Scientist: The target is a putative DUF4284 family protein from Corynebacterium: MSAHTEPVSIWVGDFASEAELEGYLAIDYSEIHDDDDFLASAFTQDFEIEYYDEDCREAYRAEIGGLSWQELVEPLSYAEYFADQIPDTIDEKTCVIAVYNLAFDGHITHKNGVVFVGCYEYHR

The starting nanobody, numbered sequentially along its chain, is: QVQLVESGGGLVQVGGSLRLSCVVSGSIKSINTFGWYRQAPGKRREMVADIGKLGRIKYAGSVKGRFTISRDNAKKTSYLQMNNVKPEDTGVYYCRLFSFGIYWGQGTQVTVSS

Predicted structure:
């Protein structure tokens, strides 16, 4: 029985409402792109992400501001694997986007107020 | 508008069983995690169990082996099966929904009598 680690990539941001966050993440699967191959959501276009499994995404908008990193990520399924790894560059943000089983390389770290925090490891 | 309605609470004898349900209504398209929390009089609300869409299930140590959480995505419903209940299980049980926001139900009372 061996440990099996998987990546999780985390972004933070600020959105005026849950609907705006949901709209930012909404993927239009009717768009077929042969050449640039980025998924058709504002999020995946901003960060040039070719693929991720939407069923492995957790994202939410906190009801209040001023949360610590640990408080902000606490609702996420595998938060115990990354909540203690407080990012150096995080500004106070109210939204988190976690994409499990994606090792984002960080070639774009900031776009439209959304910030790539890092890629972490977790155990299923 | 999103609403969470818990049901199935009531009186149960020590050693008995009870099944709680949490039904989500309103325009919610995806549910990351259902959670069950409880609050005894004079105590803080505490996590009992979580079940996530990624397959992660978590239990508080005090209920592990006695309680079982499950979910039915088609019905937007979570269940908490409470077996071998103890007096310490008495409290108000709240459903928590983790989606693009965090939502709470109104709670259902569980009272364990000897």
């Amino acid at each position: 029985m061996s440990a099996h680690t998987e990546p999780v990539s985390i972004w933070v941001g600020d959105f005026a409402s849950e609907a705006e966050l949901e709209g930012y993440l909404a993927i239009d699967y009717s768009e077929i792109h042969d050449d640039d191959d980025f998924l058709a959501s504002a999020f995946t276009q901003d960060f040039e992400i070719e693929y991720y499994d939407e069923d492995c995404r957790e994202a939410y908008r906190a009801e209040i501001g001023g949360l610590s990193w640990q408080e902000l990520v606490e609702p996420l399924s595998y938060a115990e694997y990354f909540a203690d790894q407080i990012p150096d560059t995080i500004d106070e943000k109210t939204c988190v986007i976690a994409v499990y089983n994606l090792a984002f390389d960080g070639h774009i770290t900031h776009k439209n107020g959304v910030v790539f925090v890092g890629c972490y490891e977790y155990h299923r | 508008q999103v609403q969470l309605v818990e049901s199935g609470g009531g009186l149960v004898q020590v050693g008995g069983s009870l099944r709680l349900s949490c039904v989500v209504s309103g325009s919610i398209k995806s549910i990351n995690t259902f959670g069950w929390y409880r609050q005894a009089p004079g105590k803080r609300r505490e996590m009992v169990a979580d079940i996530g869409k990624l397959g992660r299930i978590k239990y508080a140590g005090s209920v592990k082996g006695r309680f079982t959480i499950s979910r039915d995505n088609a019905k937007k419903t979570s269940y908490l099966q409470m077996n071998n209940v103890k007096p310490e299980d008495t409290g108000v049980y709240y459903c928590r929904l983790f989606s693009f926001g965090i939502y709470w139900g109104q709670g259902t009372q569980v009272t364990v009598s000897s």

Colleague: Every structure and outcome here is a model's prediction, not a laboratory measurement.

Scientist: What does p.Leu54Ile do in the binder's CDR2?

Colleague: Predicted binding is reduced. Isoleucine keeps leucine's packing against target Cys56, Tyr78 and Tyr100 and adds Ser77, but a backbone hydrogen bond to target Arg124 disappears. Branching nearer the backbone may suit this loop less well.

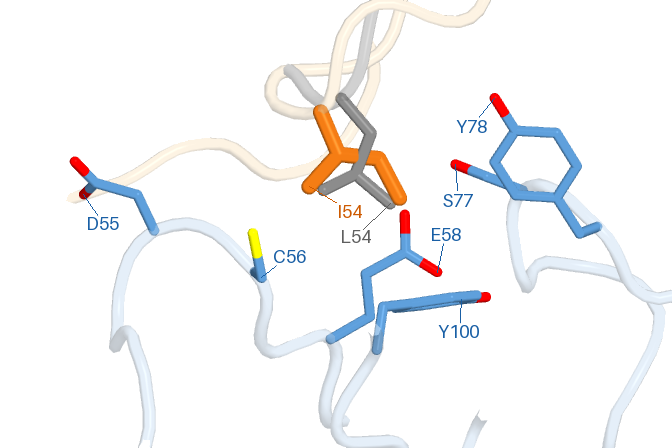
Binder p.Leu54Ile near target Cys56, Tyr78 and Tyr100, with the old side chain gray, the new one orange and target residues blue. Here and below, any dashes link polar atoms that lie close in one sampled model; the description keeps to bonds found in a majority of the models.

Scientist: And p.Ile57Glu, also in CDR2?

Colleague: It is expected to be a weaker binder. Neither side chain steadily touches the target, though contacts shift elsewhere. Added negative charge may be unwelcome near this acidic surface.

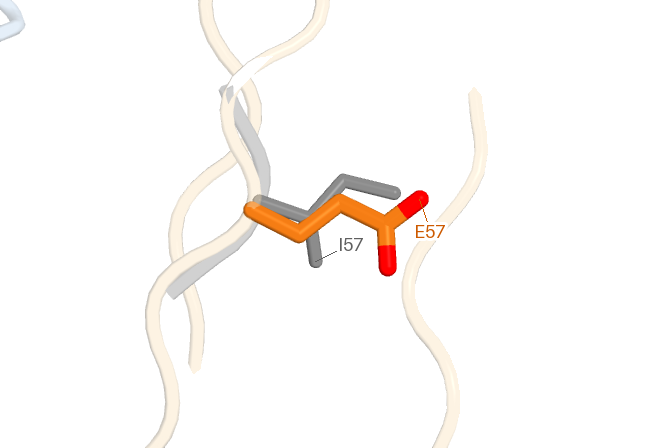
Binder p.Ile57Glu, with no target residue close enough to draw.

Scientist: What about p.Arg96Val in CDR3?

Colleague: This mutant is far less likely to bind, by the model, which cannot place it reliably. Arginine forms a salt bridge with target Glu74, and short, uncharged valine cannot replace it.

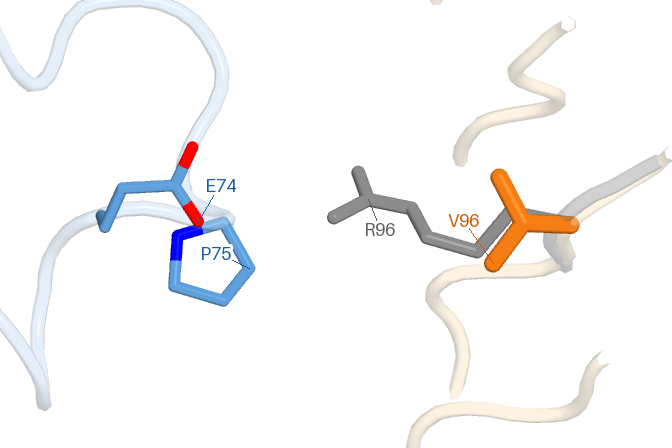
Binder p.Arg96Val overlaid on the earlier pose, near target Glu74 and Pro75.

Scientist: And p.Gly101Asn in that loop?

Colleague: It is predicted to impair binding. Glycine only grazes target Glu18, Tyr60 and Arg61, whereas asparagine hydrogen-bonds to target Glu18 and Glu63. The new bonds don't explain the result; perhaps the loop needs glycine's flexibility.

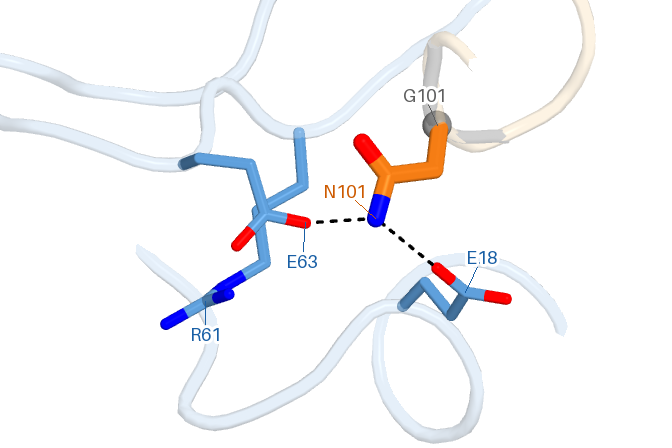
Binder p.Gly101Asn near target Glu18, Arg61 and Glu63.

Scientist: How does p.Lys29Ser fare in CDR1?

Colleague: Predicted binding is improved, making this the best design so far. Lysine hardly meets target Glu22, while serine hydrogen-bonds to that helix residue. A short, well-placed donor apparently outweighs losing binder Leu54's bond to target Arg124 and binder Phe100's contact with target Leu25.

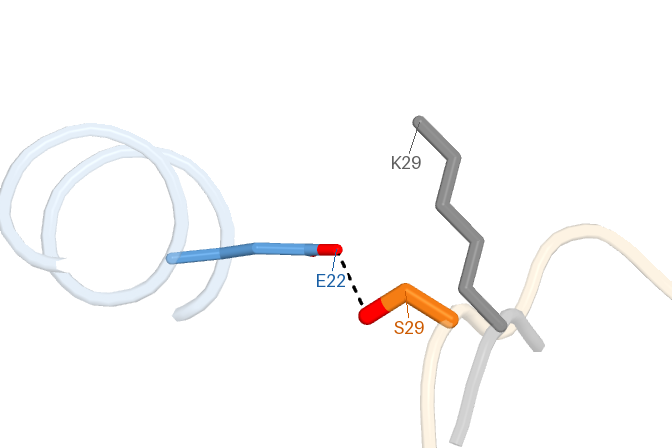
Binder p.Lys29Ser beside target Glu22.

Scientist: With Ser29 kept, what does p.Arg56Val do in CDR2?

Colleague: The mutant is predicted to bind much more weakly. Arginine bonds to the target's Ser77 backbone, lies against Tyr78 and forms a salt bridge with Glu80. Valine merely brushes Tyr78, probably lacking the reach and charge this patch favors.

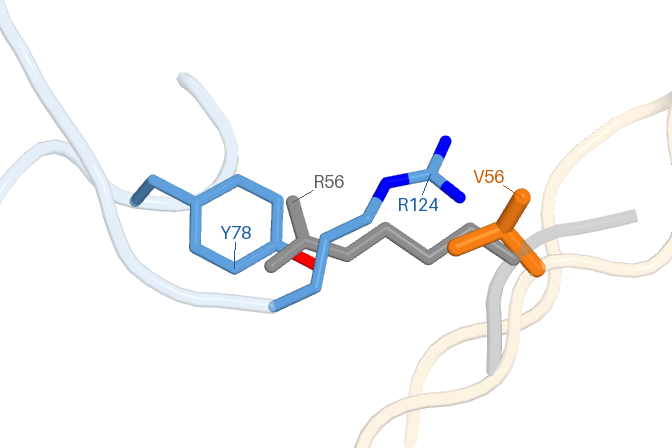
Binder p.Arg56Val near target Tyr78 and Arg124, with the old binder overlaid on the new pose.

Scientist: What about p.Asn32Asp, p.Leu54Phe, p.Phe98Tyr and p.Phe100Ile together?

Colleague: Predicted binding is greatly reduced. Binder Asp32 gains a bond to the target's Ala59 backbone, and binder Phe54 and Ile100 extend their packing. However, binder Tyr98 loses target Glu58 and Leu76, and binder Arg96 loses its salt bridge. No single mutation can be blamed.

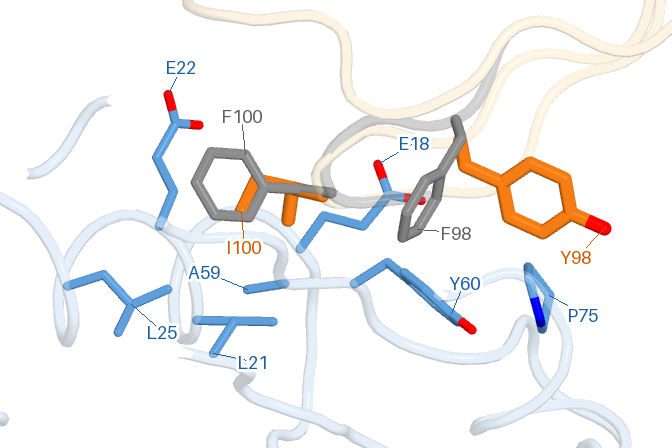
Binder p.Phe100Ile and p.Phe98Tyr near target Leu21, Ala59, Tyr60 and Pro75.

Scientist: And p.Leu54Pro, p.Arg56Phe, p.Phe98Leu and p.Ile102Leu?

Colleague: Predicted binding is about unchanged, so the Ser29 design stays. Both new leucines preserve the packing around target Tyr60 and Pro75. Binder Pro54 shifts toward target Asp55, and binder Phe56 trades arginine's polar contacts for packing on target Cys56, Tyr100 and Arg124. Binder Arg96's salt bridge goes too, so the new contacts may be compensating.

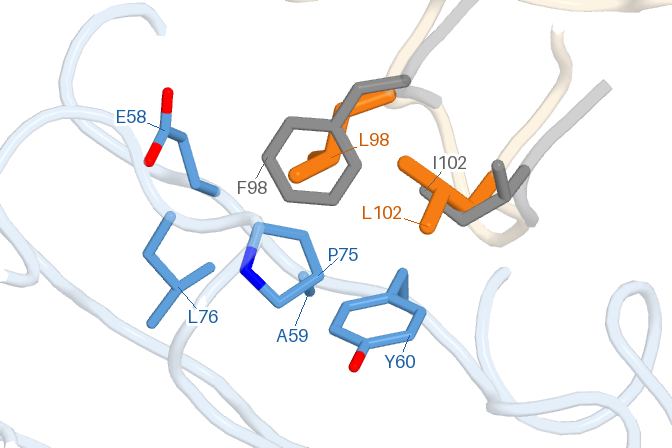
Binder p.Phe98Leu and p.Ile102Leu near target Tyr60, Pro75 and Leu76.

Scientist: What does p.Leu54Pro do alone?

Colleague: It is expected to give a weaker binder. Proline retains leucine's partners, adding target Tyr122 and a backbone bond to target Tyr78. Yet binder Arg96 loses its salt bridge and CDR3 loses some packing, suggesting that the rigid ring shifts the whole fit.

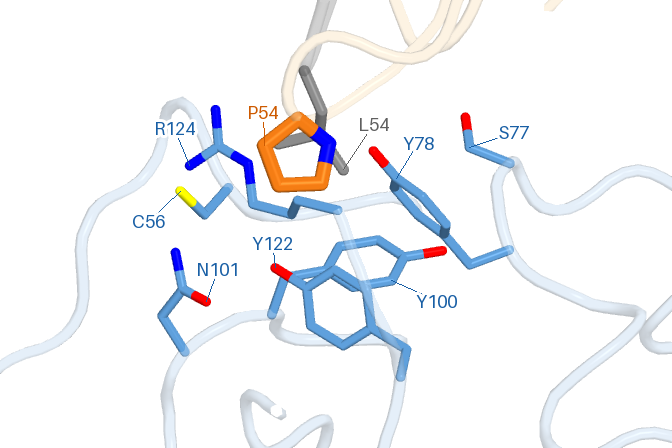
Binder p.Leu54Pro near target Cys56, Tyr78, Tyr100 and Tyr122.

Scientist: How about p.Lys53Asp, p.Arg96Lys, p.Ser99Arg and p.Phe100Tyr?

Colleague: By the model, binding is far less likely, and no dependable pose emerges. The set alters binder Lys53's hydrogen-bond donor to the target's Arg57 backbone, the arginine facing target Glu74, and the ring against target Leu21, Glu22 and Ala59. It also enlarges the lightly engaged binder Ser99. Any of these could matter.

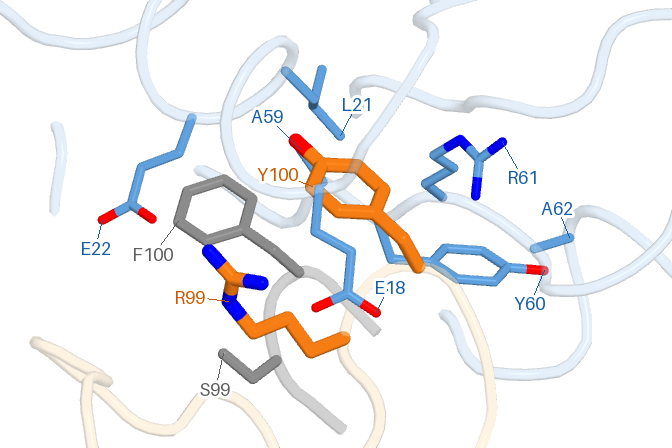
Binder p.Phe100Tyr and p.Ser99Arg overlaid on the earlier pose, near target Leu21, Ala59 and Tyr60.

Scientist: And p.Gly52Asn, p.Leu54Tyr, p.Phe100Asn and p.Tyr103Arg?

Colleague: Together they are predicted to impair binding. Binder Asn52 bonds to target Ser77, binder Tyr54 bonds to the target's Asp55 backbone, and binder Arg103 turns a hydrogen bond with target Glu18 into a salt bridge. But binder Asn100 gives up phenylalanine's packing, and binder Ser29 loses its bond. The polar gains may not repay those losses.

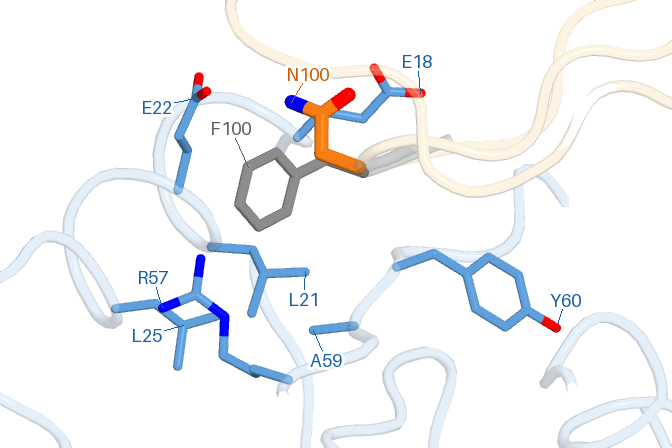
Binder p.Phe100Asn near target Glu18, Leu21, Glu22 and Ala59.

Scientist: What about p.Arg56Phe by itself?

Colleague: Predicted binding is sharply reduced. The ring rests on target Tyr78 but loses arginine's links to Ser77 and Glu80, although binder Lys58 picks up Glu80. Its earlier tolerance apparently depends on the accompanying mutations.

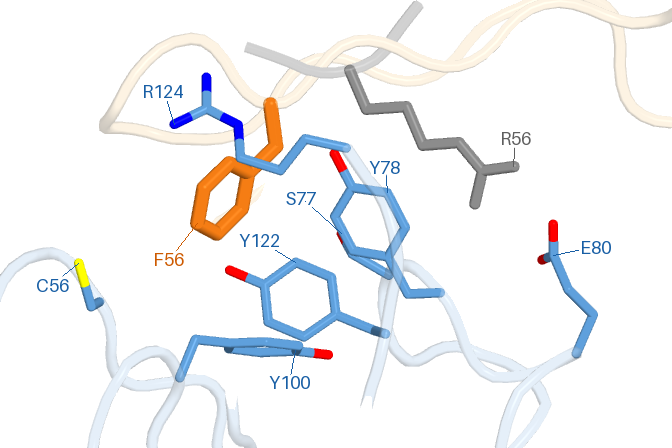
Binder p.Arg56Phe near target Ser77, Tyr78 and Glu80.

Scientist: And p.Asn32Gln, p.Lys58Arg, p.Phe98Leu and p.Ile102Leu?

Colleague: This mutant is predicted to bind more tightly and becomes the best design so far. In CDR1, Gln32 keeps asparagine's packing on target Glu58 and adds a bond to the Ala59 backbone. Both leucines cover target Tyr60 and Pro75, though binder Leu98 drops target Glu58 and Leu76. Binder Arg58 remains peripheral, and binder Arg56 loses its bond to target Ser77 while keeping its salt bridge. The credit belongs to the set.

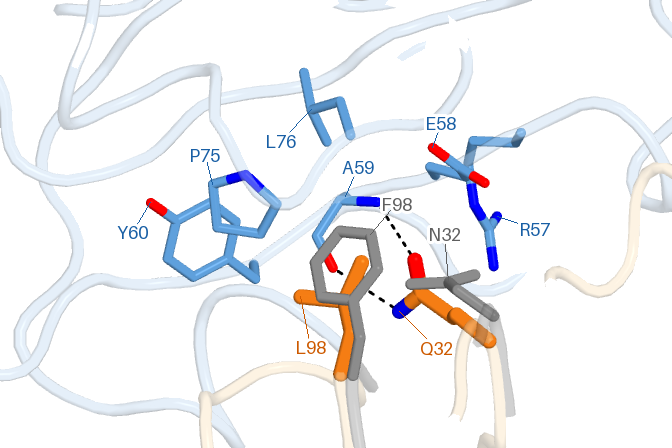
Binder p.Phe98Leu and p.Asn32Gln near target Glu58, Ala59, Tyr60 and Pro75.

Scientist: Carrying those forward, what does p.Tyr103Gln do in CDR3?

Colleague: It is far less likely to bind, by the model, and its placement is uncertain. Tyrosine hydrogen-bonds to target Glu18. Glutamine can also donate hydrogen bonds, but may be too short here.

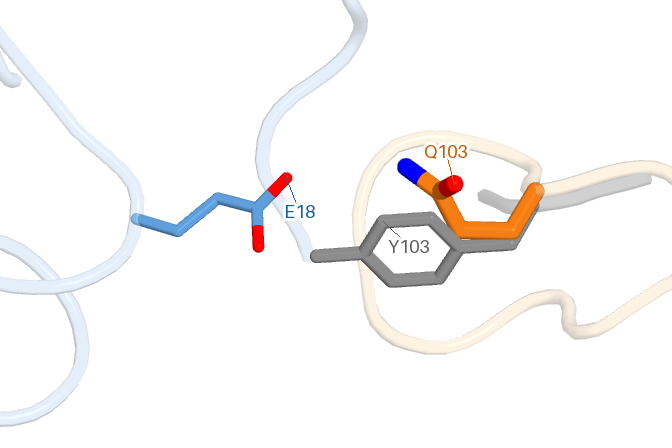
Binder p.Tyr103Gln overlaid on the earlier pose, beside target Glu18.

Scientist: And p.Ser99Pro?

Colleague: It is expected to be a much weaker binder, with no reliable pose. Serine only skims target Ala59 and Tyr60, so lost contacts explain little. Proline may distort the neighboring backbone, where binder Phe100 pairs with target Arg61.

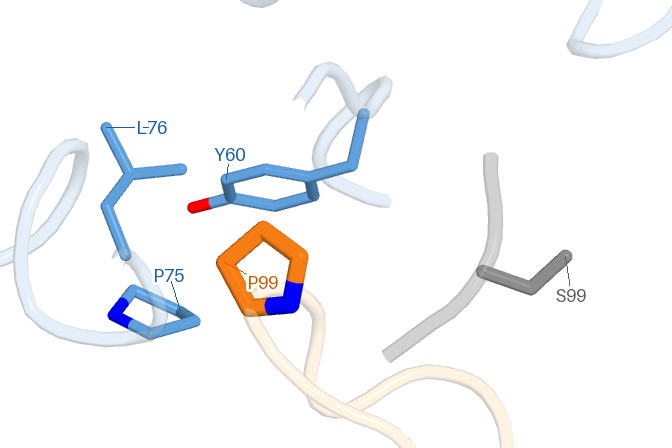
Binder p.Ser99Pro overlaid on the earlier pose, near target Tyr60, Pro75 and Leu76.

Scientist: What about p.Ser29Ala, p.Arg96Tyr, p.Phe100Gly and p.Leu102Ile?

Colleague: Predicted binding is greatly reduced, and the model settles on no convincing arrangement. The binder loses the hydroxyl facing target Glu22, the charge facing Glu74 and the ring covering Leu21 and Ala59. Isoleucine restores the original residue by target Tyr60. Their separate effects are unresolved.

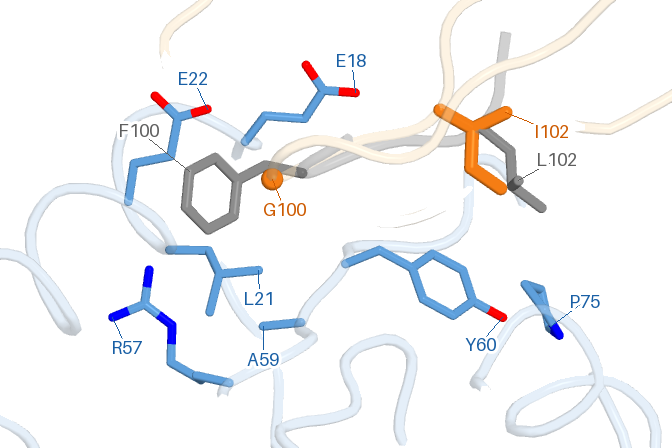
Binder p.Phe100Gly and p.Leu102Ile near target Leu21, Ala59, Tyr60 and Pro75.

Scientist: And p.Gly101Asp?

Colleague: The mutant is predicted to bind more weakly. Aspartate presses against target Glu18, which glycine only grazes. Like charges may repel, but neutral asparagine also fares worse, suggesting a need for glycine's small size or flexibility.

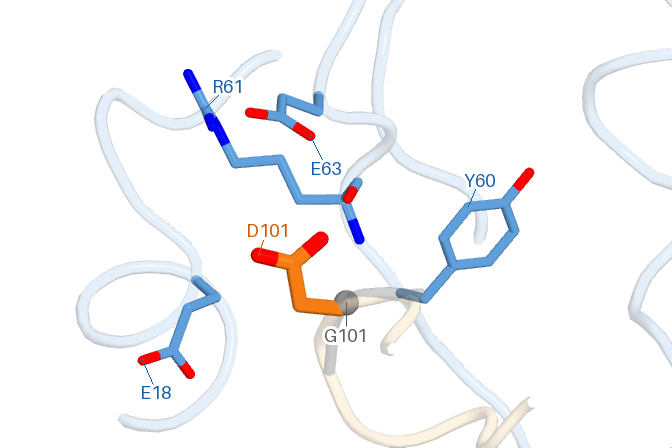
Binder p.Gly101Asp near target Glu18, Arg61 and Glu63.

Scientist: Which design is best overall?

Colleague: The one combining p.Lys29Ser, p.Asn32Gln, p.Lys58Arg, p.Phe98Leu and p.Ile102Leu. Its interface is confidently modelled, and it is expected to be a much stronger binder than the start: QVQLVESGGGLVQVGGSLRLSCVVSGSISSIQTFGWYRQAPGKRREMVADIGKLGRIRYAGSVKGRFTISRDNAKKTSYLQMNNVKPEDTGVYYCRLLSFGLYWGQGTQVTVSS

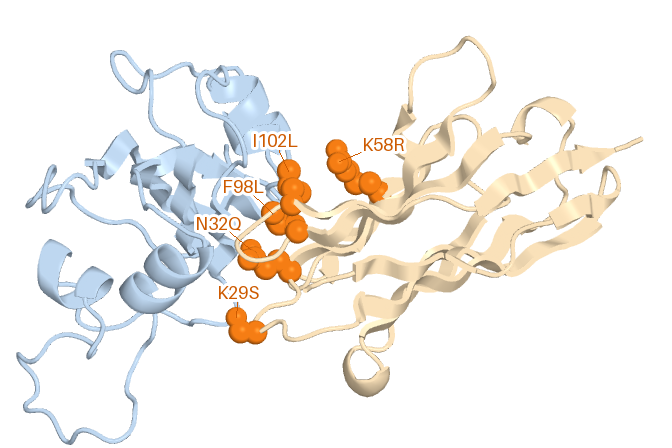
The final complex, with the target pale blue, the binder pale orange and side chains differing from the start as orange spheres.

Scientist: So what does this target want from a binder?

Colleague: The predictions favor a hydrophobic CDR3 core surrounded by partners for the target's glutamates. Binder Leu98 and Leu102 cover target Tyr60 and Pro75, while binder Phe100 packs against target Leu21 and Ala59 and pairs its backbone with Arg61. Around them, long, positive binder Arg56 and Arg96 meet target Glu80 and Glu74, and the hydroxyls of binder Ser29 and Tyr103 meet target Glu22 and Glu18. Binder Gln32 and Lys53 bond to the target's strand backbone, and leucine suits binder position 54, against target Cys56 and Tyr100.

On the binder, the predictions argue against swapping either arginine alone for a hydrophobic residue, shortening Tyr103, replacing Gly101, adding acid at 57, or introducing a lone proline at 54 or 99.